Designing a minibinder against a DUF1579 protein

The target is a DUF1579 domain-containing protein from Ignavibacteriota, possibly a single domain of it.

Target sequence: MKLFLSMIFCSMMLSMQSFAQEEDANKDQMKAWMEYMTPGQTHEMLAKENGSWKTKMTMWMMPGTEPMESEGMMTNEMILGGRYQKSTFTGKFMEMPMEGMNLLAYDNASKEFYAIWVDNMGTGMMTSKGKYNEETKMVEMKGTYVDPMTGNEEPFRQTMQIVDENNHVMEMFMYMDGKEFKNMHIDFTRQ

Starting binder, 63 residues: SKRRKILKELLKKAKKLAKKKGNEKILKKLKKAEESANKAPEDVSPNPFIIQALAYILAKLEN

The target's site spans strands and loops rich in methionine, a flexible, nonpolar residue, alongside aromatic Phe93 and Tyr145 and acidic residues such as Glu95, Asp119 and Asp147. All structures here are computed, and the binding verdicts come from those models rather than from measurement.

Every mutation is in the binder and is made on the parent sequence, meaning the best design so far.

1. Binder loop residue Ser45 rests against target Met176. In your view, is the Ser45→Thr variant a predicted gain or loss for binding?

Prediction: Seemingly neither; a wash. Threonine keeps the same contact, so its extra methyl group appears to add little. The parent sequence stays.

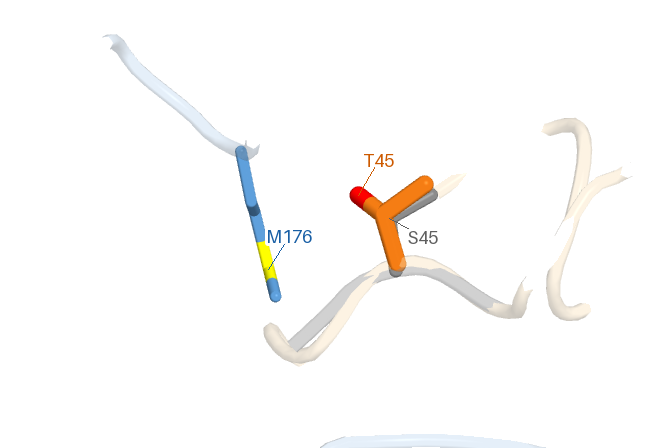
Ser45→Thr beside target Met176, with the old side chain gray, the new one orange and target residues blue. Throughout, dashed lines are the polar contacts of just the one model drawn; the text follows the consensus of the predictions, so the two can differ.

2. In helix 3, Ile57 touches target Phe93, Met94 and Met96, and Leu61 touches Met96. Ile57→Tyr with Leu61→Ile: good idea or bad idea?

Prediction: Bad idea; modelled binding drops sharply. Tyr57 keeps only Met96, and Ile61 has no stable contact. Tyrosine may be too bulky for this nonpolar patch, though either mutation could be responsible. Both are discarded.

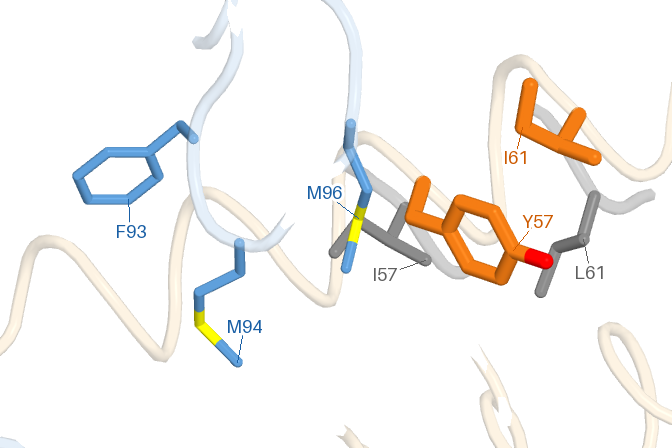
Ile57→Tyr and Leu61→Ile with target Phe93, Met94 and Met96.

3. Ala33 in helix 2 grazes target Met61 and Met94. Is the Ala33→Arg variant likely to gain or lose predicted affinity?

Prediction: Likely to lose affinity, so alanine stays. Arginine lies against target Met61, Met68 and Met94 and hydrogen-bonds to the Glu66 backbone. Placing a large, charged group among methionines may cost more than these contacts repay.

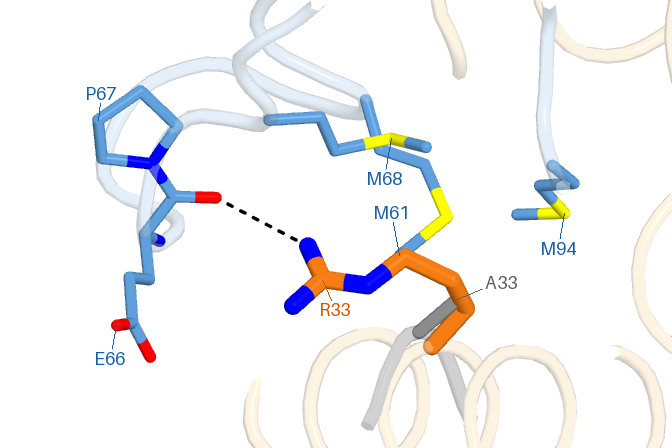
Ala33→Arg with target Met61, Glu66, Met68 and Met94.

4. In the binder's loop, Asn47 hydrogen-bonds to target Trp60, Met61 and Asn183, Ser45 touches Met176, and Pro41 has no lasting contact. Lys2 in helix 1 meets target Met149. Do Lys2→Ser, Pro41→Ile, Ser45→Asn and Asn47→Leu make a weaker predicted binder?

Prediction: Yes, a far weaker one, and the parent sequence stays. The variant cannot be placed reliably on the target. Losing the proline or asparagine's polar side chain may unsettle the loop, but no mutation is isolated.

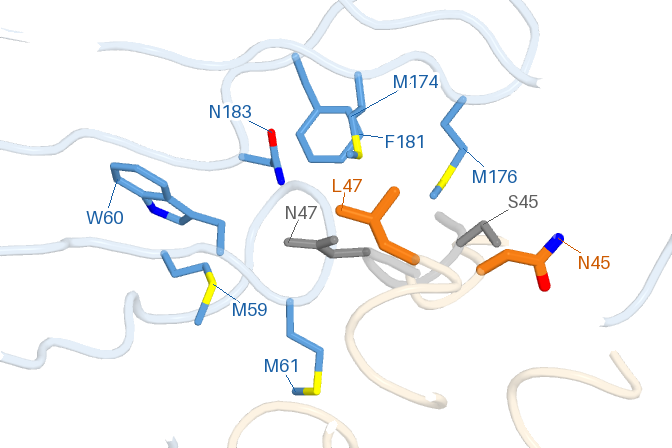
Asn47→Leu and Ser45→Asn with target Trp60, Met61, Met176 and Asn183.

5. Phe49 in helix 3 sits against target Met126 and Met174. Does Phe49→Ile hurt modelled binding?

Prediction: No, it helps, and Ile49 joins the parent sequence. It keeps target Met174 and exchanges Met126 for Met184, while binder Tyr56 gains contact with target Met96. A smaller, branched side chain probably fits among these methionines better than a rigid ring.

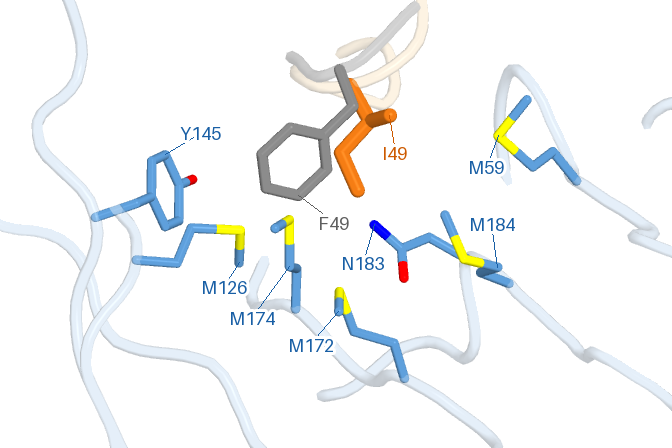
Phe49→Ile with target Met126, Met174 and Met184.

6. In helix 2, Lys25 touches target Glu95, Leu30 touches Met94, and Ala33 skims Met61, Met68 and Met94. Lys60 in helix 3 meets target Met96. Do Lys25→Ala, Leu30→Phe, Ala33→Val and Lys60→Arg bring a predicted gain of affinity?

Prediction: No, they greatly reduce it, and none is kept. Val33 presses on its three methionines, Phe30 retains Met94, Ala25 nearly loses Glu95, and Arg60 adds a hydrogen bond to the target's Pro97 backbone. Binder Gln52 loses its bond to target Asp119. Added bulk on helix 2 may shift the binder.

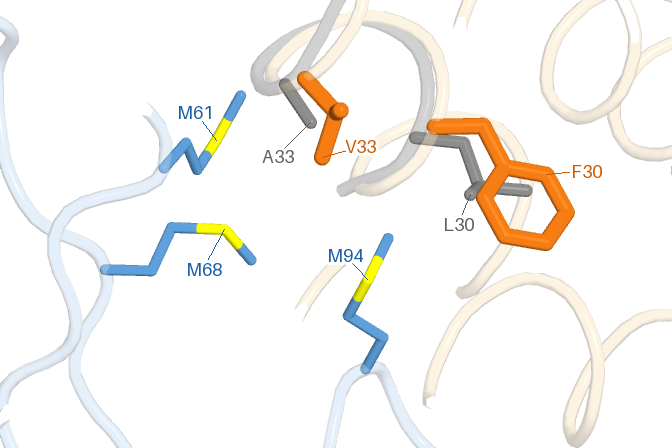
Ala33→Val and Leu30→Phe with target Met61, Met68 and Met94.

7. On the binder's helices, Arg4 touches target Met62, Lys29 forms a salt bridge with Glu95, Lys32 brushes Glu66, and Ala53 meets Phe93 and Met121. Would you call Arg4→Glu, Lys29→Leu, Lys32→His and Ala53→Arg a gain or a loss?

Prediction: Seemingly neither, so the parent sequence stands. His32 hydrogen-bonds to target Glu66, and Arg53 additionally reaches target Met59 and Met98. However, Glu4 loses contact and the salt bridge disappears. Gains and losses may cancel.

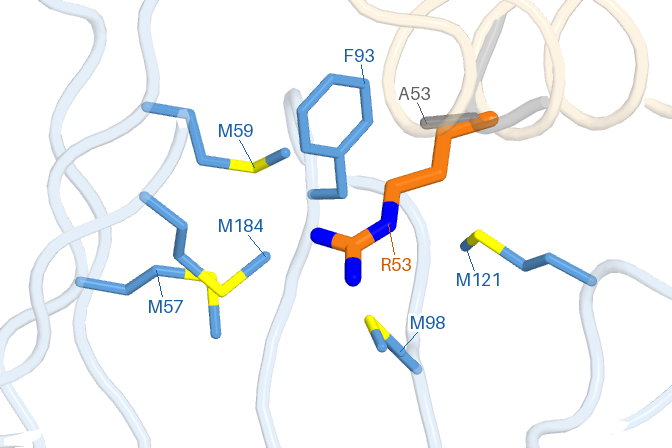
Ala53→Arg with target Met59, Phe93, Met98 and Met121.

8. Ala37 in helix 2 lies against target Met61. Ala37→Ser: good idea or bad idea?

Prediction: Neither, really; computed binding holds steady. Serine keeps the contact, and its hydroxyl apparently finds no useful partner on the target. Alanine stays.

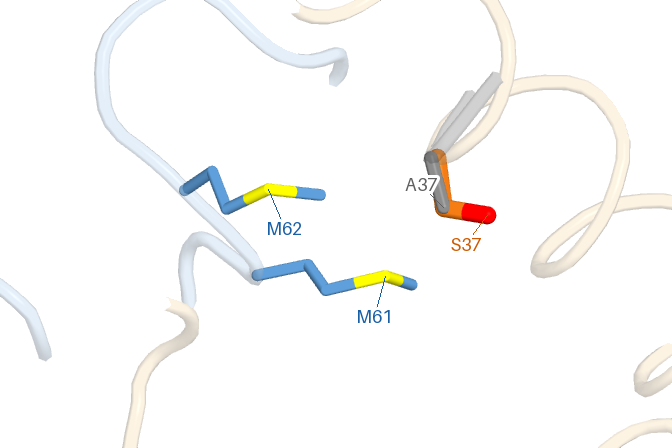
Ala37→Ser with target Met61 and Met62.

9. Binder Ala37 contacts target Met61, while Ala53 in helix 3 contacts target Phe93 and Met121. Is a variant with Ala37→Thr and Ala53→Val likely to gain or lose predicted affinity?

Prediction: Likely neither; affinity probably holds. Thr37 moves to target Met62, and Val53 keeps both partners. These positions seem to tolerate slightly larger residues, but neither mutation is carried forward.

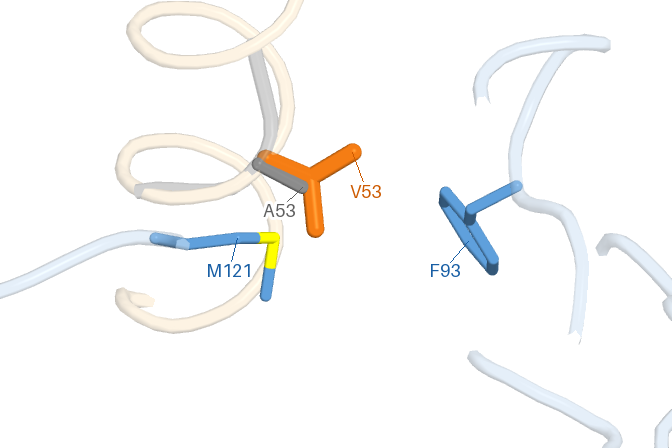
Ala53→Val with target Phe93 and Met121.

10. Binder Arg4 touches target Met62, Ala33 grazes Met61, Met68 and Met94, and Ser36 grazes Thr65 and Glu66. Gln52 in helix 3 hydrogen-bonds to target Asp119. Might Arg4→Lys, Ala33→Ile, Ser36→Ile and Gln52→Glu weaken predicted binding?

Prediction: Yes, by a wide margin, and all are dropped. Lys4 keeps Met62 and both isoleucines make fuller contact, but Glu52 puts a negative charge beside target Asp119. Repulsion is a plausible cause, as is crowding at position 33.

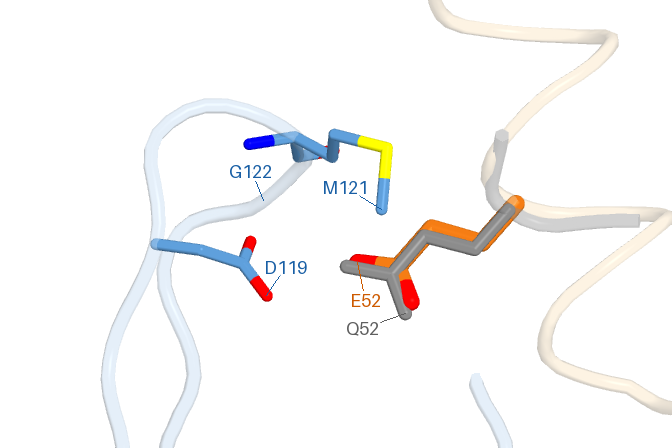
Gln52→Glu with target Asp119, Met121 and Gly122.

11. Binder Asn47 hydrogen-bonds to target Trp60, Met61 and Asn183. Tyr56 in helix 3 touches target Met96, Pro97, Asn120 and Met121, bonding to the Pro97 backbone. Do Asn47→Ser and Tyr56→Trp hurt modelled binding?

Prediction: No, they help, and both enter the parent sequence. Ser47 gives up those hydrogen bonds and touches target Met174. Trp56 adds target Met98 and bonds to the Asn120 backbone. Its broader ring may cover the methionines better, although the two mutations' effects cannot be separated.

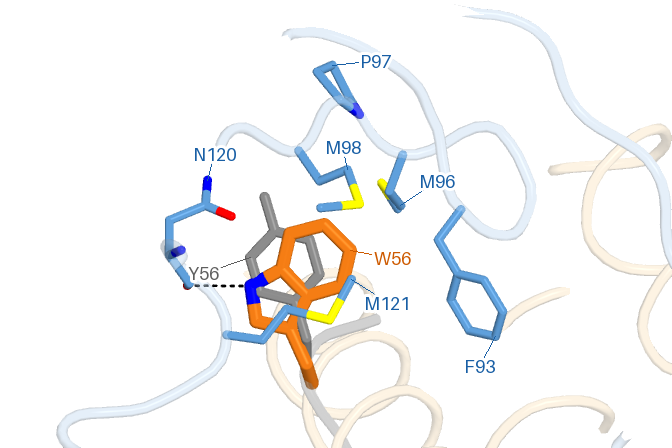
Tyr56→Trp with target Met96, Pro97, Met98, Asn120 and Met121.

12. Ile26 in helix 2 touches target Glu95 and Met96. In the loop, Ala40 meets target Met62, and Ser45 skims Met62 and Met176. Binder Gln52 now bonds to the target's Met121 backbone. Are Ile26→Thr, Ala40→Val, Ser45→Thr and Gln52→Arg a predicted gain-of-affinity combination?

Prediction: Yes, affinity improves, and all four are carried forward. Arg52 forms a salt bridge with target Asp119, Thr26 bonds to the Met94 backbone, Val40 adds Gly64 and Thr65, and Thr45 settles on Met176. Charge pairing is a plausible contributor that also fits the Glu52 variant, but its share is unknown.

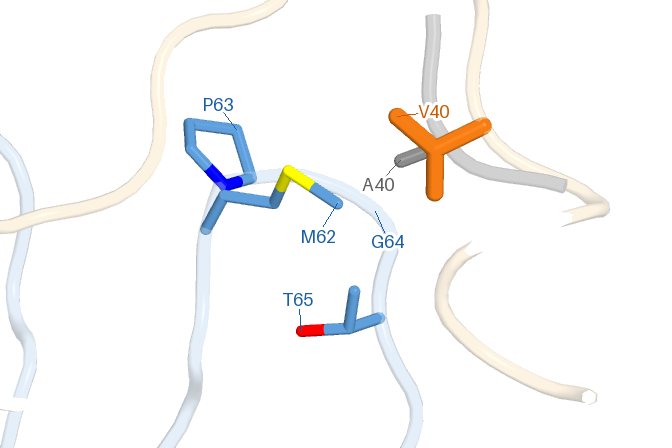
Ala40→Val with target Met62, Gly64 and Thr65.

13. Binder loop residues Val44 and Pro46 both touch target Met62, while helical Leu30 and Leu61 touch target Met94 and Met96, respectively. Are Leu30→Arg, Val44→Ile, Pro46→Ala and Leu61→Val a gain or a loss, in your view?

Prediction: Seemingly a large loss, leaving the parent sequence unchanged. No dependable bound arrangement emerges, so contacts cannot explain it. A buried charge at position 30 or a loop loosened by losing proline could contribute.

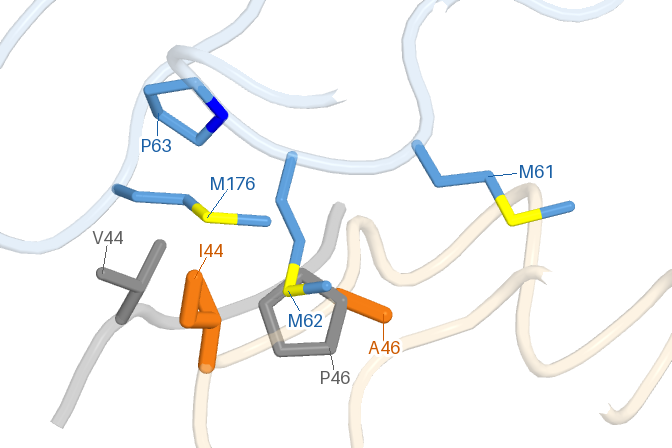
Pro46→Ala and Val44→Ile with target Met61, Met62, Pro63 and Met176.

14. Binder Lys29 touches target Met94 and pairs with Glu95, while binder Ile57 contacts target Phe93, Met94 and Met96. Lys29→Leu with Ile57→Val: good idea or bad idea?

Prediction: Neither; expected binding holds steady, and the parent sequence stays. Leu29 keeps only Met94, Val57 loses Met96, and binder Ile50 gains target Met68. As in variant 7, the Glu95 salt bridge appears dispensable.

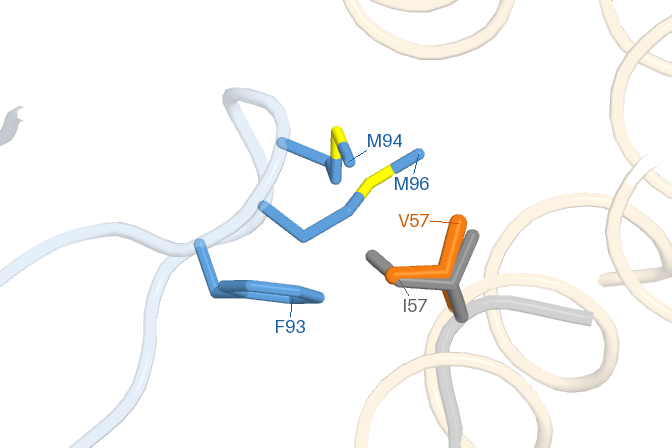
Ile57→Val with target Phe93, Met94 and Met96.

15. Binder Ala37 lightly brushes target Met61, Met62 and Thr65, Pro46 touches Met62, and Pro48 in helix 3 meets Tyr145. Binder Trp56 spreads across the target patch around Phe93, Met98 and Met121. Are Ala37→Gln, Pro46→Leu, Pro48→Ile and Trp56→Ser likely to raise or lower predicted affinity?

Prediction: Likely to lower it greatly, so none is kept. The modelled placement is too uncertain to read contacts from. Removing the large ring probably sacrifices packing, and replacing both prolines may loosen the approach to helix 3.

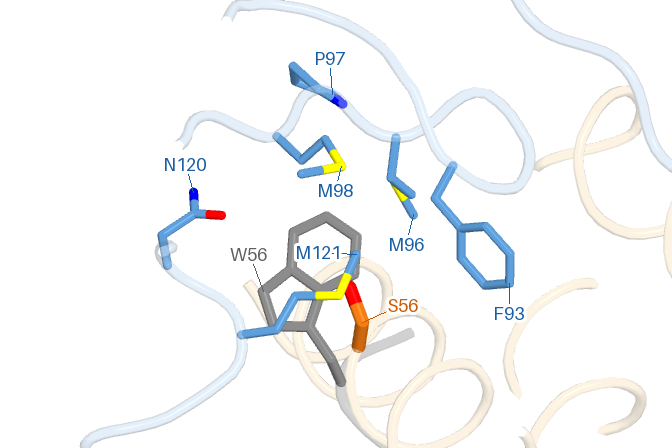
Trp56→Ser, overlaid on the parent's pose, with target Phe93, Met96, Met98 and Met121.

The best design overall is variant 12, predicted to bind far better than the start, with a confidently modelled interface. It carries Ile26→Thr, Ala40→Val, Ser45→Thr, Asn47→Ser, Phe49→Ile, Gln52→Arg and Tyr56→Trp.

Final sequence: SKRRKILKELLKKAKKLAKKKGNEKTLKKLKKAEESANKVPEDVTPSPIIIRALAWILAKLEN

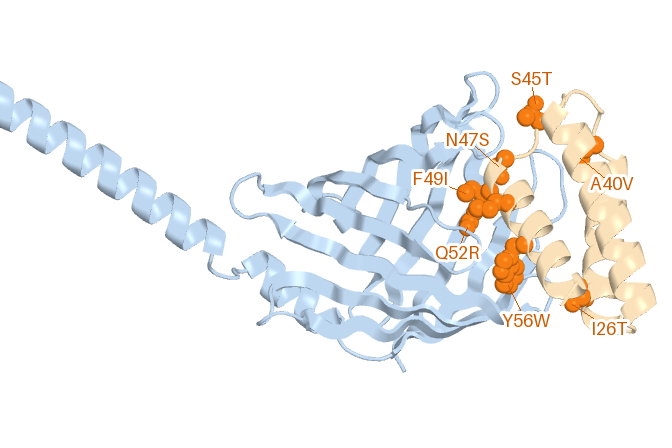
The final complex, with the target pale blue, the binder pale orange and side chains that differ from the start as orange spheres.

The predictions favor a largely nonpolar face on helix 3 against the target's methionines and Phe93. Isoleucine at binder position 49 has the clearest support, having helped on its own. Trp56 over target Met98 and Met121, and Arg52 opposite target Asp119, are favored as parts of combinations. Aliphatic residues at 50, 54, 57 and 61 complete the face, with Leu30 on helix 2 covering target Met94. In the binder's loop, the favored design holds Val40, Val44 and Pro46 against target Met62, with small polar residues at 45 and 47.

The predictions disfavor arginine at 33. Less certainly, because the mutations come in groups, they also disfavor other larger residues there, a negative charge at 52, arginine or phenylalanine at 30, tyrosine at 57, serine at 56, and replacing Leu61 or the prolines at 41, 46 and 48.